The target was a peptidase C39-like domain-containing protein from Streptomyces, possibly a single domain of the full protein. Its site combined short strands, helical segments and neighboring loops.

Target sequence: MSDRSTLQQVPYYSQWESPDLVPEFIAGTRSVRDDPLWQKSGAADPDEYAFWADRTCGIACLRMALDYFGEQVPPVMPLVTDLCEAGAYVRADDTVAGLIYRPFAAYVTRRWSAITATVHTDLEETQIADALHAGSLVVISVHKTIRTLAPHPASKGGHLVLAVGADKTALRINRVPWADLPRFYARRGIVLSHTEEPVR

Starting minibinder, 79 residues: MSYDDIDLSPENIRQAIEILLFLKKAGKDVKKYPRKDFYKVAKDLFGVEDEKTLYSIFLIYLMAVQVGAITPEEFKKNI

The predicted pose of the binder on its target:
């Protein structure tokens, strides 16, 4: 009961500012730099927005968790700045390496006193379910084709999504049967826990 | 594909670490080594021609430099 109520209350945040345009951005039929809401990110110009928006699925997961845990939700670009300073993103010329989980988790735990981020380099499906049952949210690394439950993803991992619930049959990202998860899932993730104890 | 999380296959990690150690032994500034020169080294040492694989190895290299890892085990522990 409580897990399903909690799951339904996680607000949606995309790595792109205009949620109605996400399918066009993914399909490549609209340039990300043309997102009319790009300025909400805090980017200095549309090119900076487009560069980072393609790279910030982990920040989108964090922003959903912050809203769910009752924290103020910063714009994307201040979070990018902080994560670069923390060493979770490494900029080199025209590219960026990241997201590096341990400096990310350290940053989150340091910045929000009520939130603990815990890295798992081998995160089992039962551990995901247990964390969700306890009221945590879980960032996991999956292949992007999980969105369509593709039968033969090219690899595991490569995209960060937020798991927001579970039952005996499925994991709630967008509802993925447990039997289908292993073909997409890189078995690594970050548990985001609220550290305040419940009253009683 | 995702710029936030890359292919961390054992082979890509091993190759990235080997290139890092090669460049350090050659006296190069690994924090500032240019991407195109890195690709040339990866091609020369390991024959990697696939652009996605080259990109993945380069990103792992940048992460390894960032976290100070010089073995695959250290890398996996610190990312």
């Amino acid at each position: 009961m409580s897990d399903r109520s909690t799951l339904q209350q996680v607000p949606y945040y995309s790595q792109w500012e205009s949620p109605d345009l996400v399918p066009e951005f993914i399909a490549g039929t609209r340039s990300v730099r043309d997102d009319p809401l790009w300025q909400k990110s805090g980017a200095a110009d549309p090119d900076e927005y487009a560069f980072w928006a393609d790279r910030t699925c982990g920040i989108a997961c964090l922003r959903m968790a912050l809203d769910y845990f009752g924290e103020q939700v910063p714009p994307v670009m201040p979070l990018v700045t902080d994560l670069c300073e923390a060493g979770a993103y490494v900029r080199a010329d025209d590219t960026v390496a990241g997201l590096i989980y341990r400096p990310f988790a350290a940053y989150v735990t340091r910045r929000w006193s009520a939130i603990t981020a815990t890295v798992h380099t081998d995160l089992e499906e039962t551990q995901i379910a247990d964390a969700l049952h306890a009221g945590s949210l879980v960032v996991i690394s999956v292949h992007k084709t999980i969105r369509t439950l593709a039968p033969h993803p090219a690899s595991k991992g490569g995209h960060l999504v937020l798991a927001v619930g579970a039952d005996k049959t499925a994991l709630r990202i967008n509802r993925v049967p447990w039997a289908d998860l292993p073909r997409f899932y890189a078995r690594r993730g970050i548990v985001l826990s609220h550290t305040e104890e419940p009253v009683r | 594909m995702s710029y936030d999380d890359i292919d961390l296959s054992p082979e890509n990690i091993r190759q990235a670490i080997e290139i890092l150690l090669f460049l350090k032994k050659a006296g190069k500034d690994v924090k500032k080594y240019p991407r195109k020169d890195f690709y040339k080294v990866a091609k020369d040492l390991f024959g990697v021609e696939d652009e996605k694989t080259l990109y993945s190895i380069f990103l792992i290299y940048l992460m390894a430099v960032q976290v100070g890892a010089i073995t695959p085990e250290e890398f996996k522990k610190n990312i």

The binder's third helix and C-terminus lay along target G87 to R102, while its N-terminal loop reached toward target R55, S141 and R188. Each variant was compared with the reference, the best design up to that point. All structures and binding effects described here were computational predictions that only experiments could confirm. Residues belong to the binder unless marked as the target's.

Variant 1 was S2G+L8M, both in the N-terminal loop, where S2 grazed target G158 and L8 rested against target R188. The calculation had no real preference, so the starting design remained the reference. G2 made no lasting contact and M8 only brushed target R188, suggesting that neither original side chain was essential.

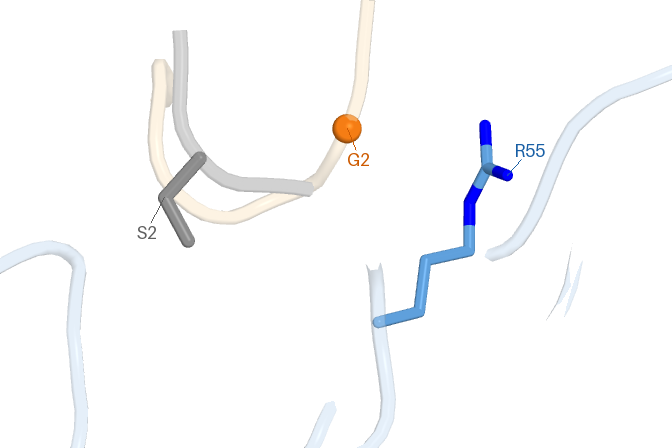
S2G near target R55, with the old side chain in gray, the new residue in orange and the target in blue. These views use one predicted model apiece and draw its polar contacts as dashes; the text follows the consensus of the predictions, so the two can differ.

Variant 2, S2Y+R35H, replaced the same serine and the helix 2 arginine that formed a salt bridge with target D94. It was disfavored. Y2 lay against target K144, H35 made a backbone hydrogen bond with target D93, and Q66 and I79 gained hydrogen bonds. These may not have compensated for the lost charge pair.

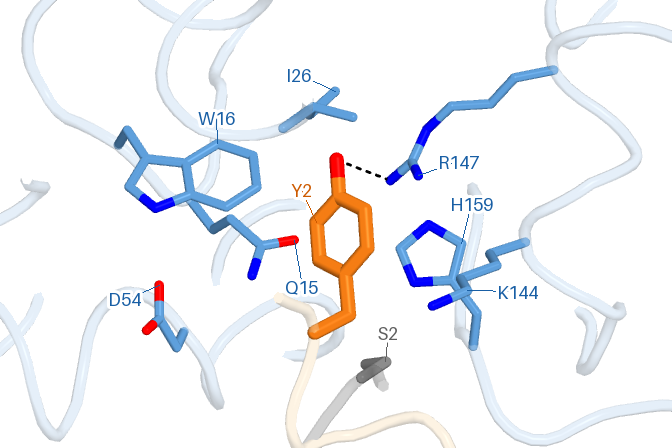
S2Y among target residues including W16, K144 and H159.

Variant 3 carried Y3K+D4E+Y55L+Q66K. Y3 had touched target D54 and R55, and D4 target R55 and C57. On helix 3, Y55 hydrogen-bonded to target T95, and Q66 lay against target G87, V90 and I100. The calculation strongly disfavored the combination. No reliable pose emerged, so a penalty for placing lysine on a nonpolar patch was only one possible explanation.

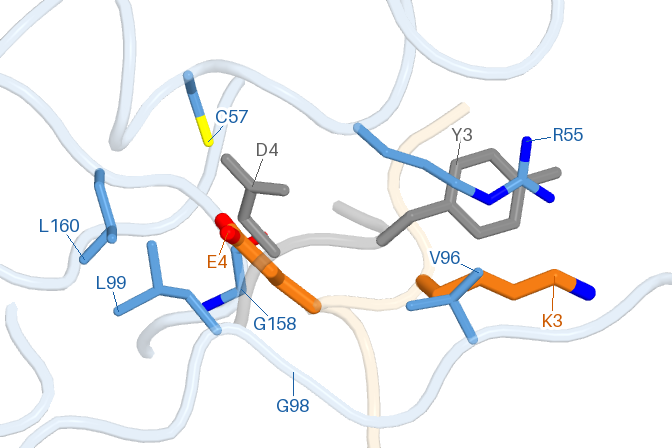
D4E and Y3K with target R55, C57, V96 and G158.

Variant 4 was S2N+F58L+M63L+K77E. Beyond the lightly engaged S2, it changed F58, against target T95; M63, against target A97 and I100; and K77 on helix 4, which had a backbone hydrogen bond to target R102. This set was heavily disfavored. The binder could not be placed with confidence, leaving the cause unresolved.

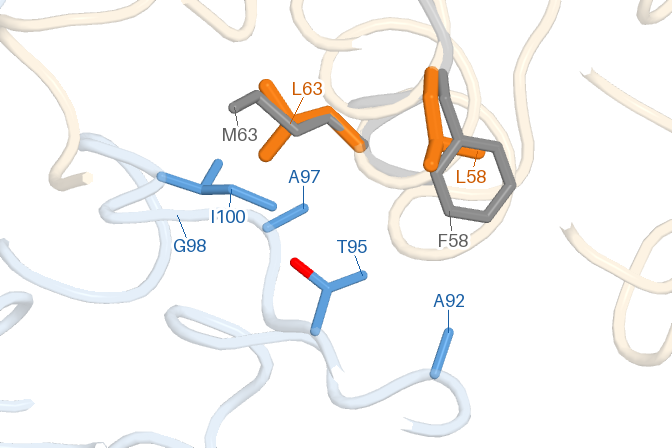
M63L and F58L overlaid on the earlier pose, beside target T95, A97 and I100.

In variant 5, Y3H+I79D, the mutations removed the tyrosine beside target D54 and R55 and the terminal isoleucine, which contacted target I100 and paired its backbone with target Y101 and R102. The result was strongly disfavored, with no dependable pose. A carboxylate would probably suit target I100 poorly, although Y3H could also have contributed.

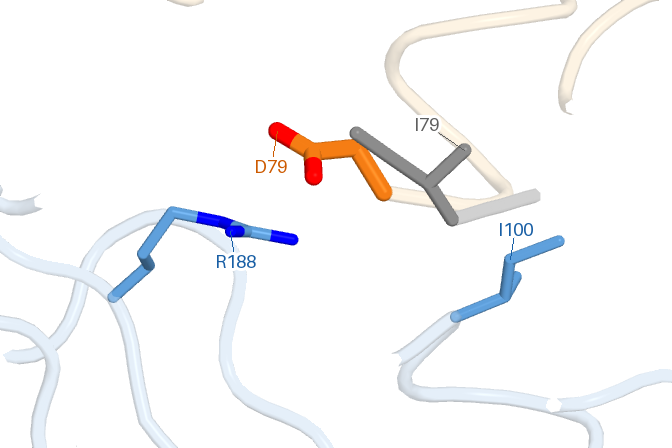
I79D overlaid on the earlier pose, near target I100 and R188.

Variant 6, F58L+N78W, altered the ring against target T95 and a helix 4 asparagine that skimmed target I100, R102 and P103. The calculation disfavored it. L58 scarcely reached target T95. W78 lay against target R102 and bonded to its backbone, while I79 lost both backbone bonds, so the bulky tryptophan may have disturbed the terminal pairing.

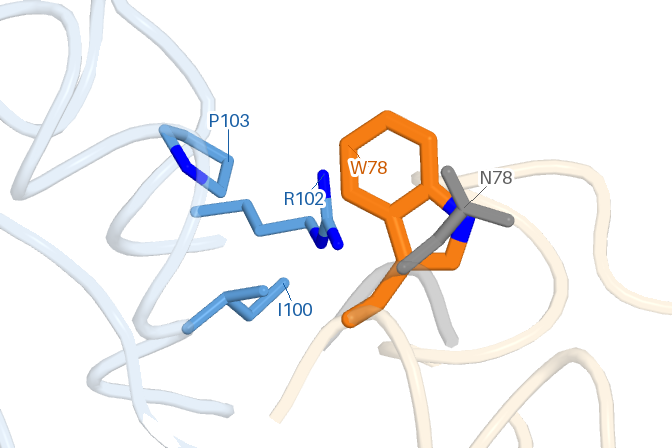
N78W beside target I100, R102 and P103.

Variant 7 was M1E+R35Q. M1 had grazed target K144, and R35 was paired with target D94. This variant was disfavored. E1 contacted target C57, but Q35 kept only glancing contacts, Y3 lost its packing and Y55 its hydrogen bond. The cost plausibly came from these losses together.

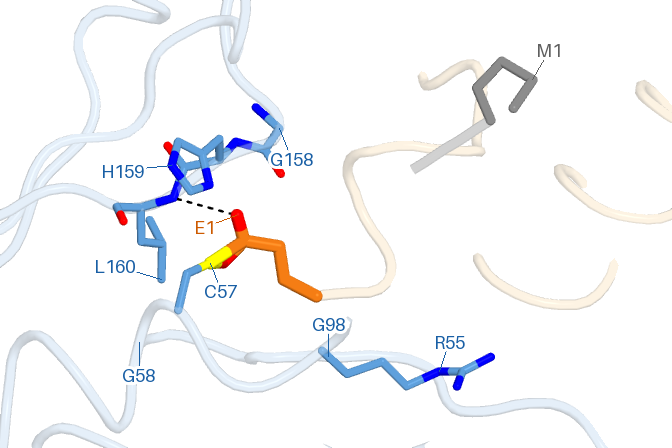
M1E near target R55, C57 and H159.

Variant 8, D4E+Y55L+V67T+N78L, changed D4 beside target R55 and C57, Y55 at target T95, V67 against target I100, and the loosely engaged N78. It was disfavored by a wide margin. Without a trustworthy pose, the missing tyrosine hydroxyl and the added polarity beside target I100 remained tentative explanations.

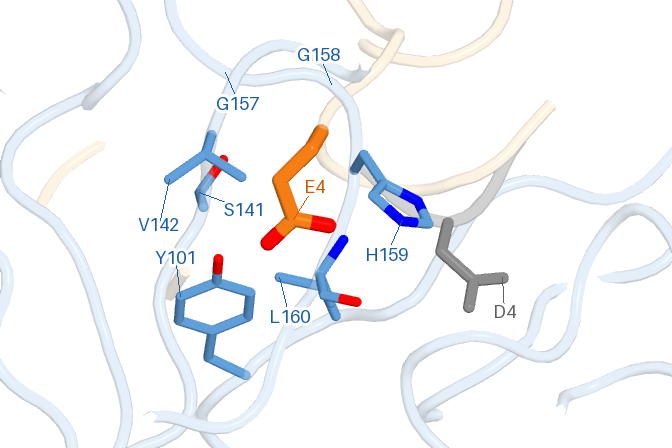
D4E overlaid on the earlier pose, with target Y101, S141 and G158.

Variant 9 was Y3F+D4E+L8I+Q66R. Y3 and D4 had both touched target R55, L8 target R188, and Q66 target G87, V90 and I100. The calculation strongly disfavored it and found no convincing placement. Every variant containing D4E had fared this way, but the longer acid was never tested alone.

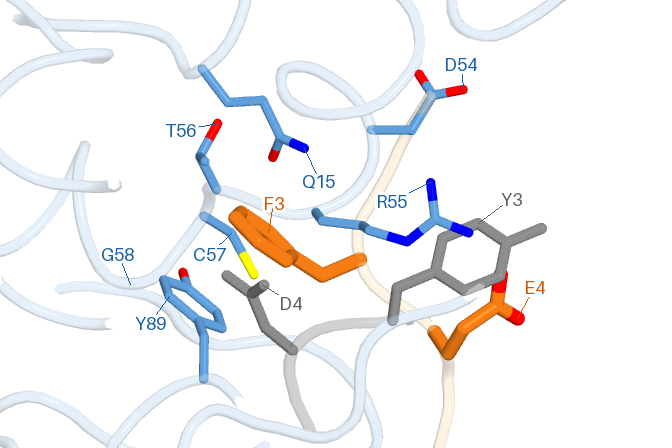
D4E and Y3F overlaid on the earlier pose, near target D54, R55 and C57.

Variant 10, S2G+Q66G, removed the side chain grazing target G158 and the one lying on target G87, V90 and I100. It was favored and became the reference. The pose shifted: L62 reached target V90, V67 met target P103, and D4 hydrogen-bonded to the backbone of target G158. Y3 left target D54 and R55, and R35 lost its salt bridge. Glycine at 66 may have let helix 3 settle closer, although the mutation was not isolated.

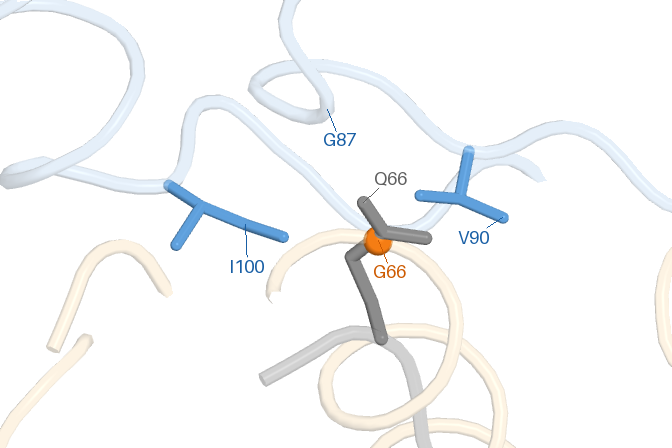
Q66G facing target G87, V90 and I100.

Variant 11 was Y3E+G66K. Y3 now only skimmed target G98, L99 and R188, as G66 did target A86, G87 and V90. The pair was strongly disfavored. In a shifted pose, E3 met target H159 and K66 occupied target G87 and V90, while L62 lost target V90 and both D4 and R35 lost hydrogen bonds. A long side chain at 66 may have undone the closer fit.

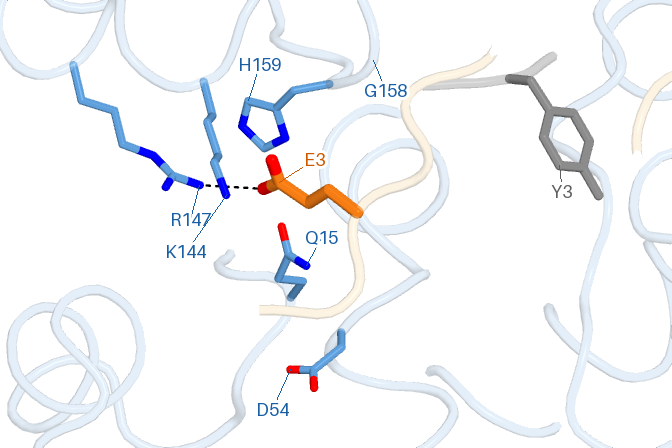
Y3E near target K144, R147 and H159.

Variant 12, R35E+K77Y, changed two residues that made backbone hydrogen bonds, to target D93 and R102 respectively. It was neither favored nor disfavored, and was not kept. Both bonds survived, which probably explained the tolerance. E35 sat near the like charge of target D93, perhaps offset by gains such as its hydrogen bond to target T95.

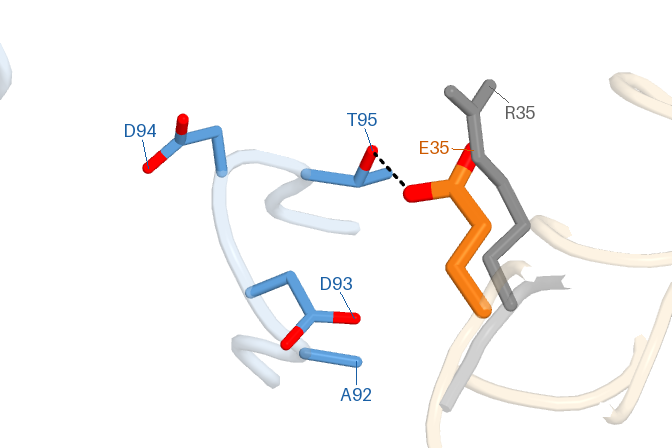
R35E beside target A92, D93, D94 and T95.

Variant 13 was L8M+A26E+T53E+I70T, spanning two loops and helices 1 and 3 at positions with no persistent target contact. The calculation favored it, and all four mutations were carried forward. The new residues made no stable target contact either, so the interface did not explain the gain.

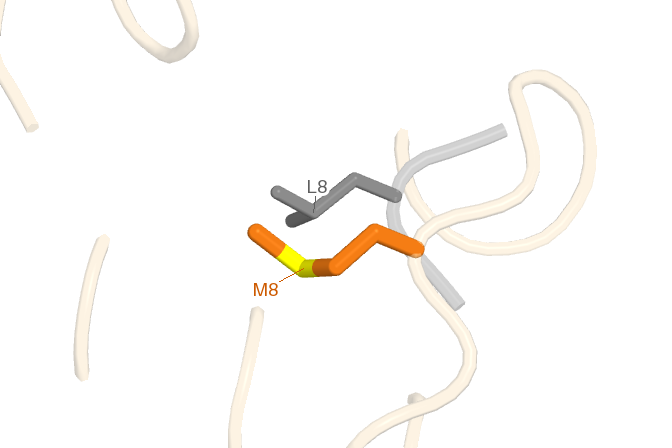
L8M, with no target residue close enough to draw.

Variant 14, D7N+L59A, changed a loop aspartate without a steady partner and a helix 3 leucine resting on target A97. It was disfavored. R35 regained its salt bridge to target D94, yet A59 hardly reached target A97. Reduced packing or the lost charge at position 7 might have been responsible.

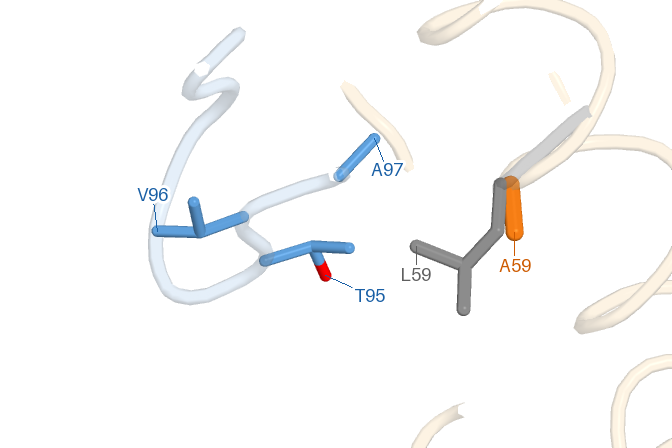
L59A opposite target T95, V96 and A97.

Variant 15 was L59A+K77E, replacing the leucine on target A97 and the lysine bonded to target R102. The calculation disfavored this pairing. A59 again made only slight contact, while E77 kept the backbone bond. Thinner packing without a compensating gain was a possible reason.

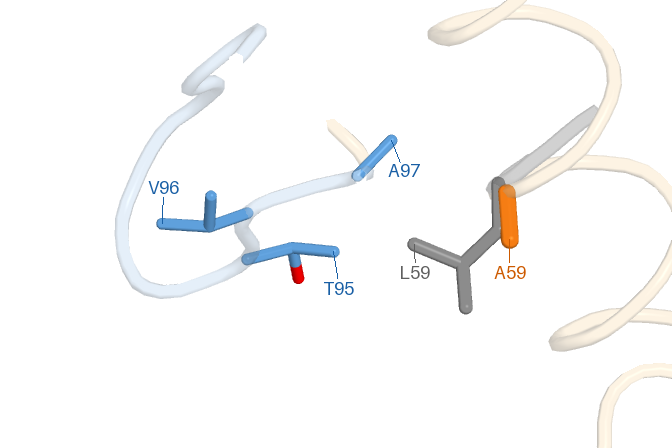
L59A beside target T95 to A97.

Variant 16, I6T+L59A, combined a loop position lacking stable contact with the same leucine on target A97. It was favored, becoming the reference. A59 still only brushed target A97, but M1 now lay on target T95 and formed backbone-to-backbone hydrogen bonds with target V96 and G98. Since the other L59A variants lacked this gain, T6 may have helped the N-terminus rearrange, perhaps into room left by alanine.

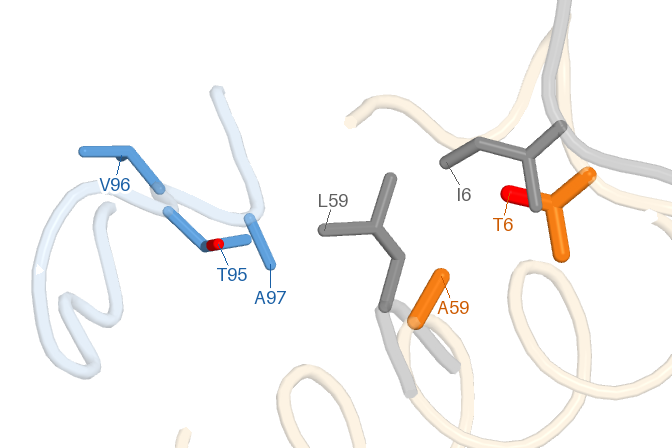
L59A and I6T with target T95, V96 and A97.

Variant 17 was D4N+M63Y. D4 by now hydrogen-bonded to target S141, touched target G157 and A186, and formed a salt bridge with target R188; M63 contacted target I100. The calculation disfavored the variant. N4 bonded only to the backbone of target K156. Y63 covered target A97 and I100, and V65 reached target V90, but M1 lost its bond to target G98, and L62 and I79 lost packing. Either the missing charge or crowding by the ring could have accounted for the result.

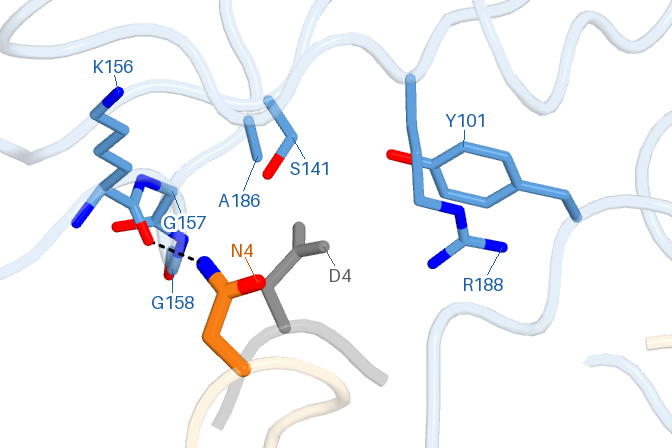
D4N among target S141, K156, G157 and R188.

The best design was variant 16, which the calculation strongly favored over the start and whose interface was predicted with confidence. It carried S2G+I6T+L8M+A26E+T53E+L59A+Q66G+I70T.

Final sequence: MGYDDTDMSPENIRQAIEILLFLKKEGKDVKKYPRKDFYKVAKDLFGVEDEKELYSIFAIYLMAVGVGATTPEEFKKNI

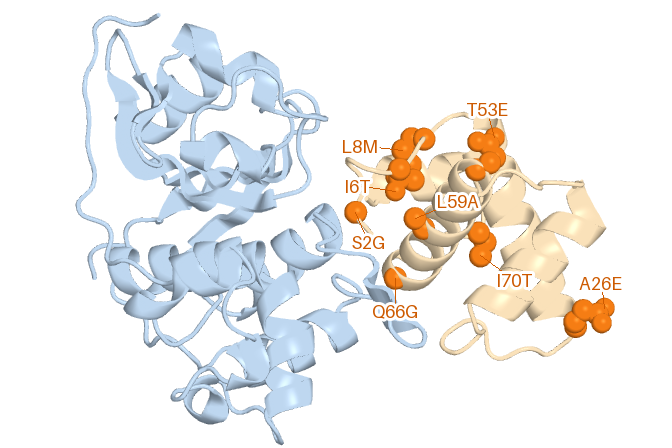
The final complex, with the target in pale blue, the binder in pale orange and side chains that differ from the start as orange spheres.

For this target, the predictions favored a nonpolar helical face with an anchor at each end of the binder. On helix 3, F58 met target T95, L62 covered target V90, A92 and A97, M63 met target I100, and V67 met target P103, with glycine at 66 apparently leaving room for the fit. At the N-terminus, M1 paired its backbone with target V96 and G98, Y3 lay against target R188, and the short acid D4 engaged target S141 and R188. At the C-terminus, nonpolar I79 rested on target I100 and paired with the backbone of target Y101 and R102.

Positions 35 and 77 tolerated a joint replacement once both bonded through the backbone, while alanine at 59 was favored only alongside I6T. The predictions disfavored variants with a long cation at 66, a charge at 79, or replacements for Y3, D4, F58 or M63. Because these mutations always came with others, they were grounds for caution rather than proven individual effects.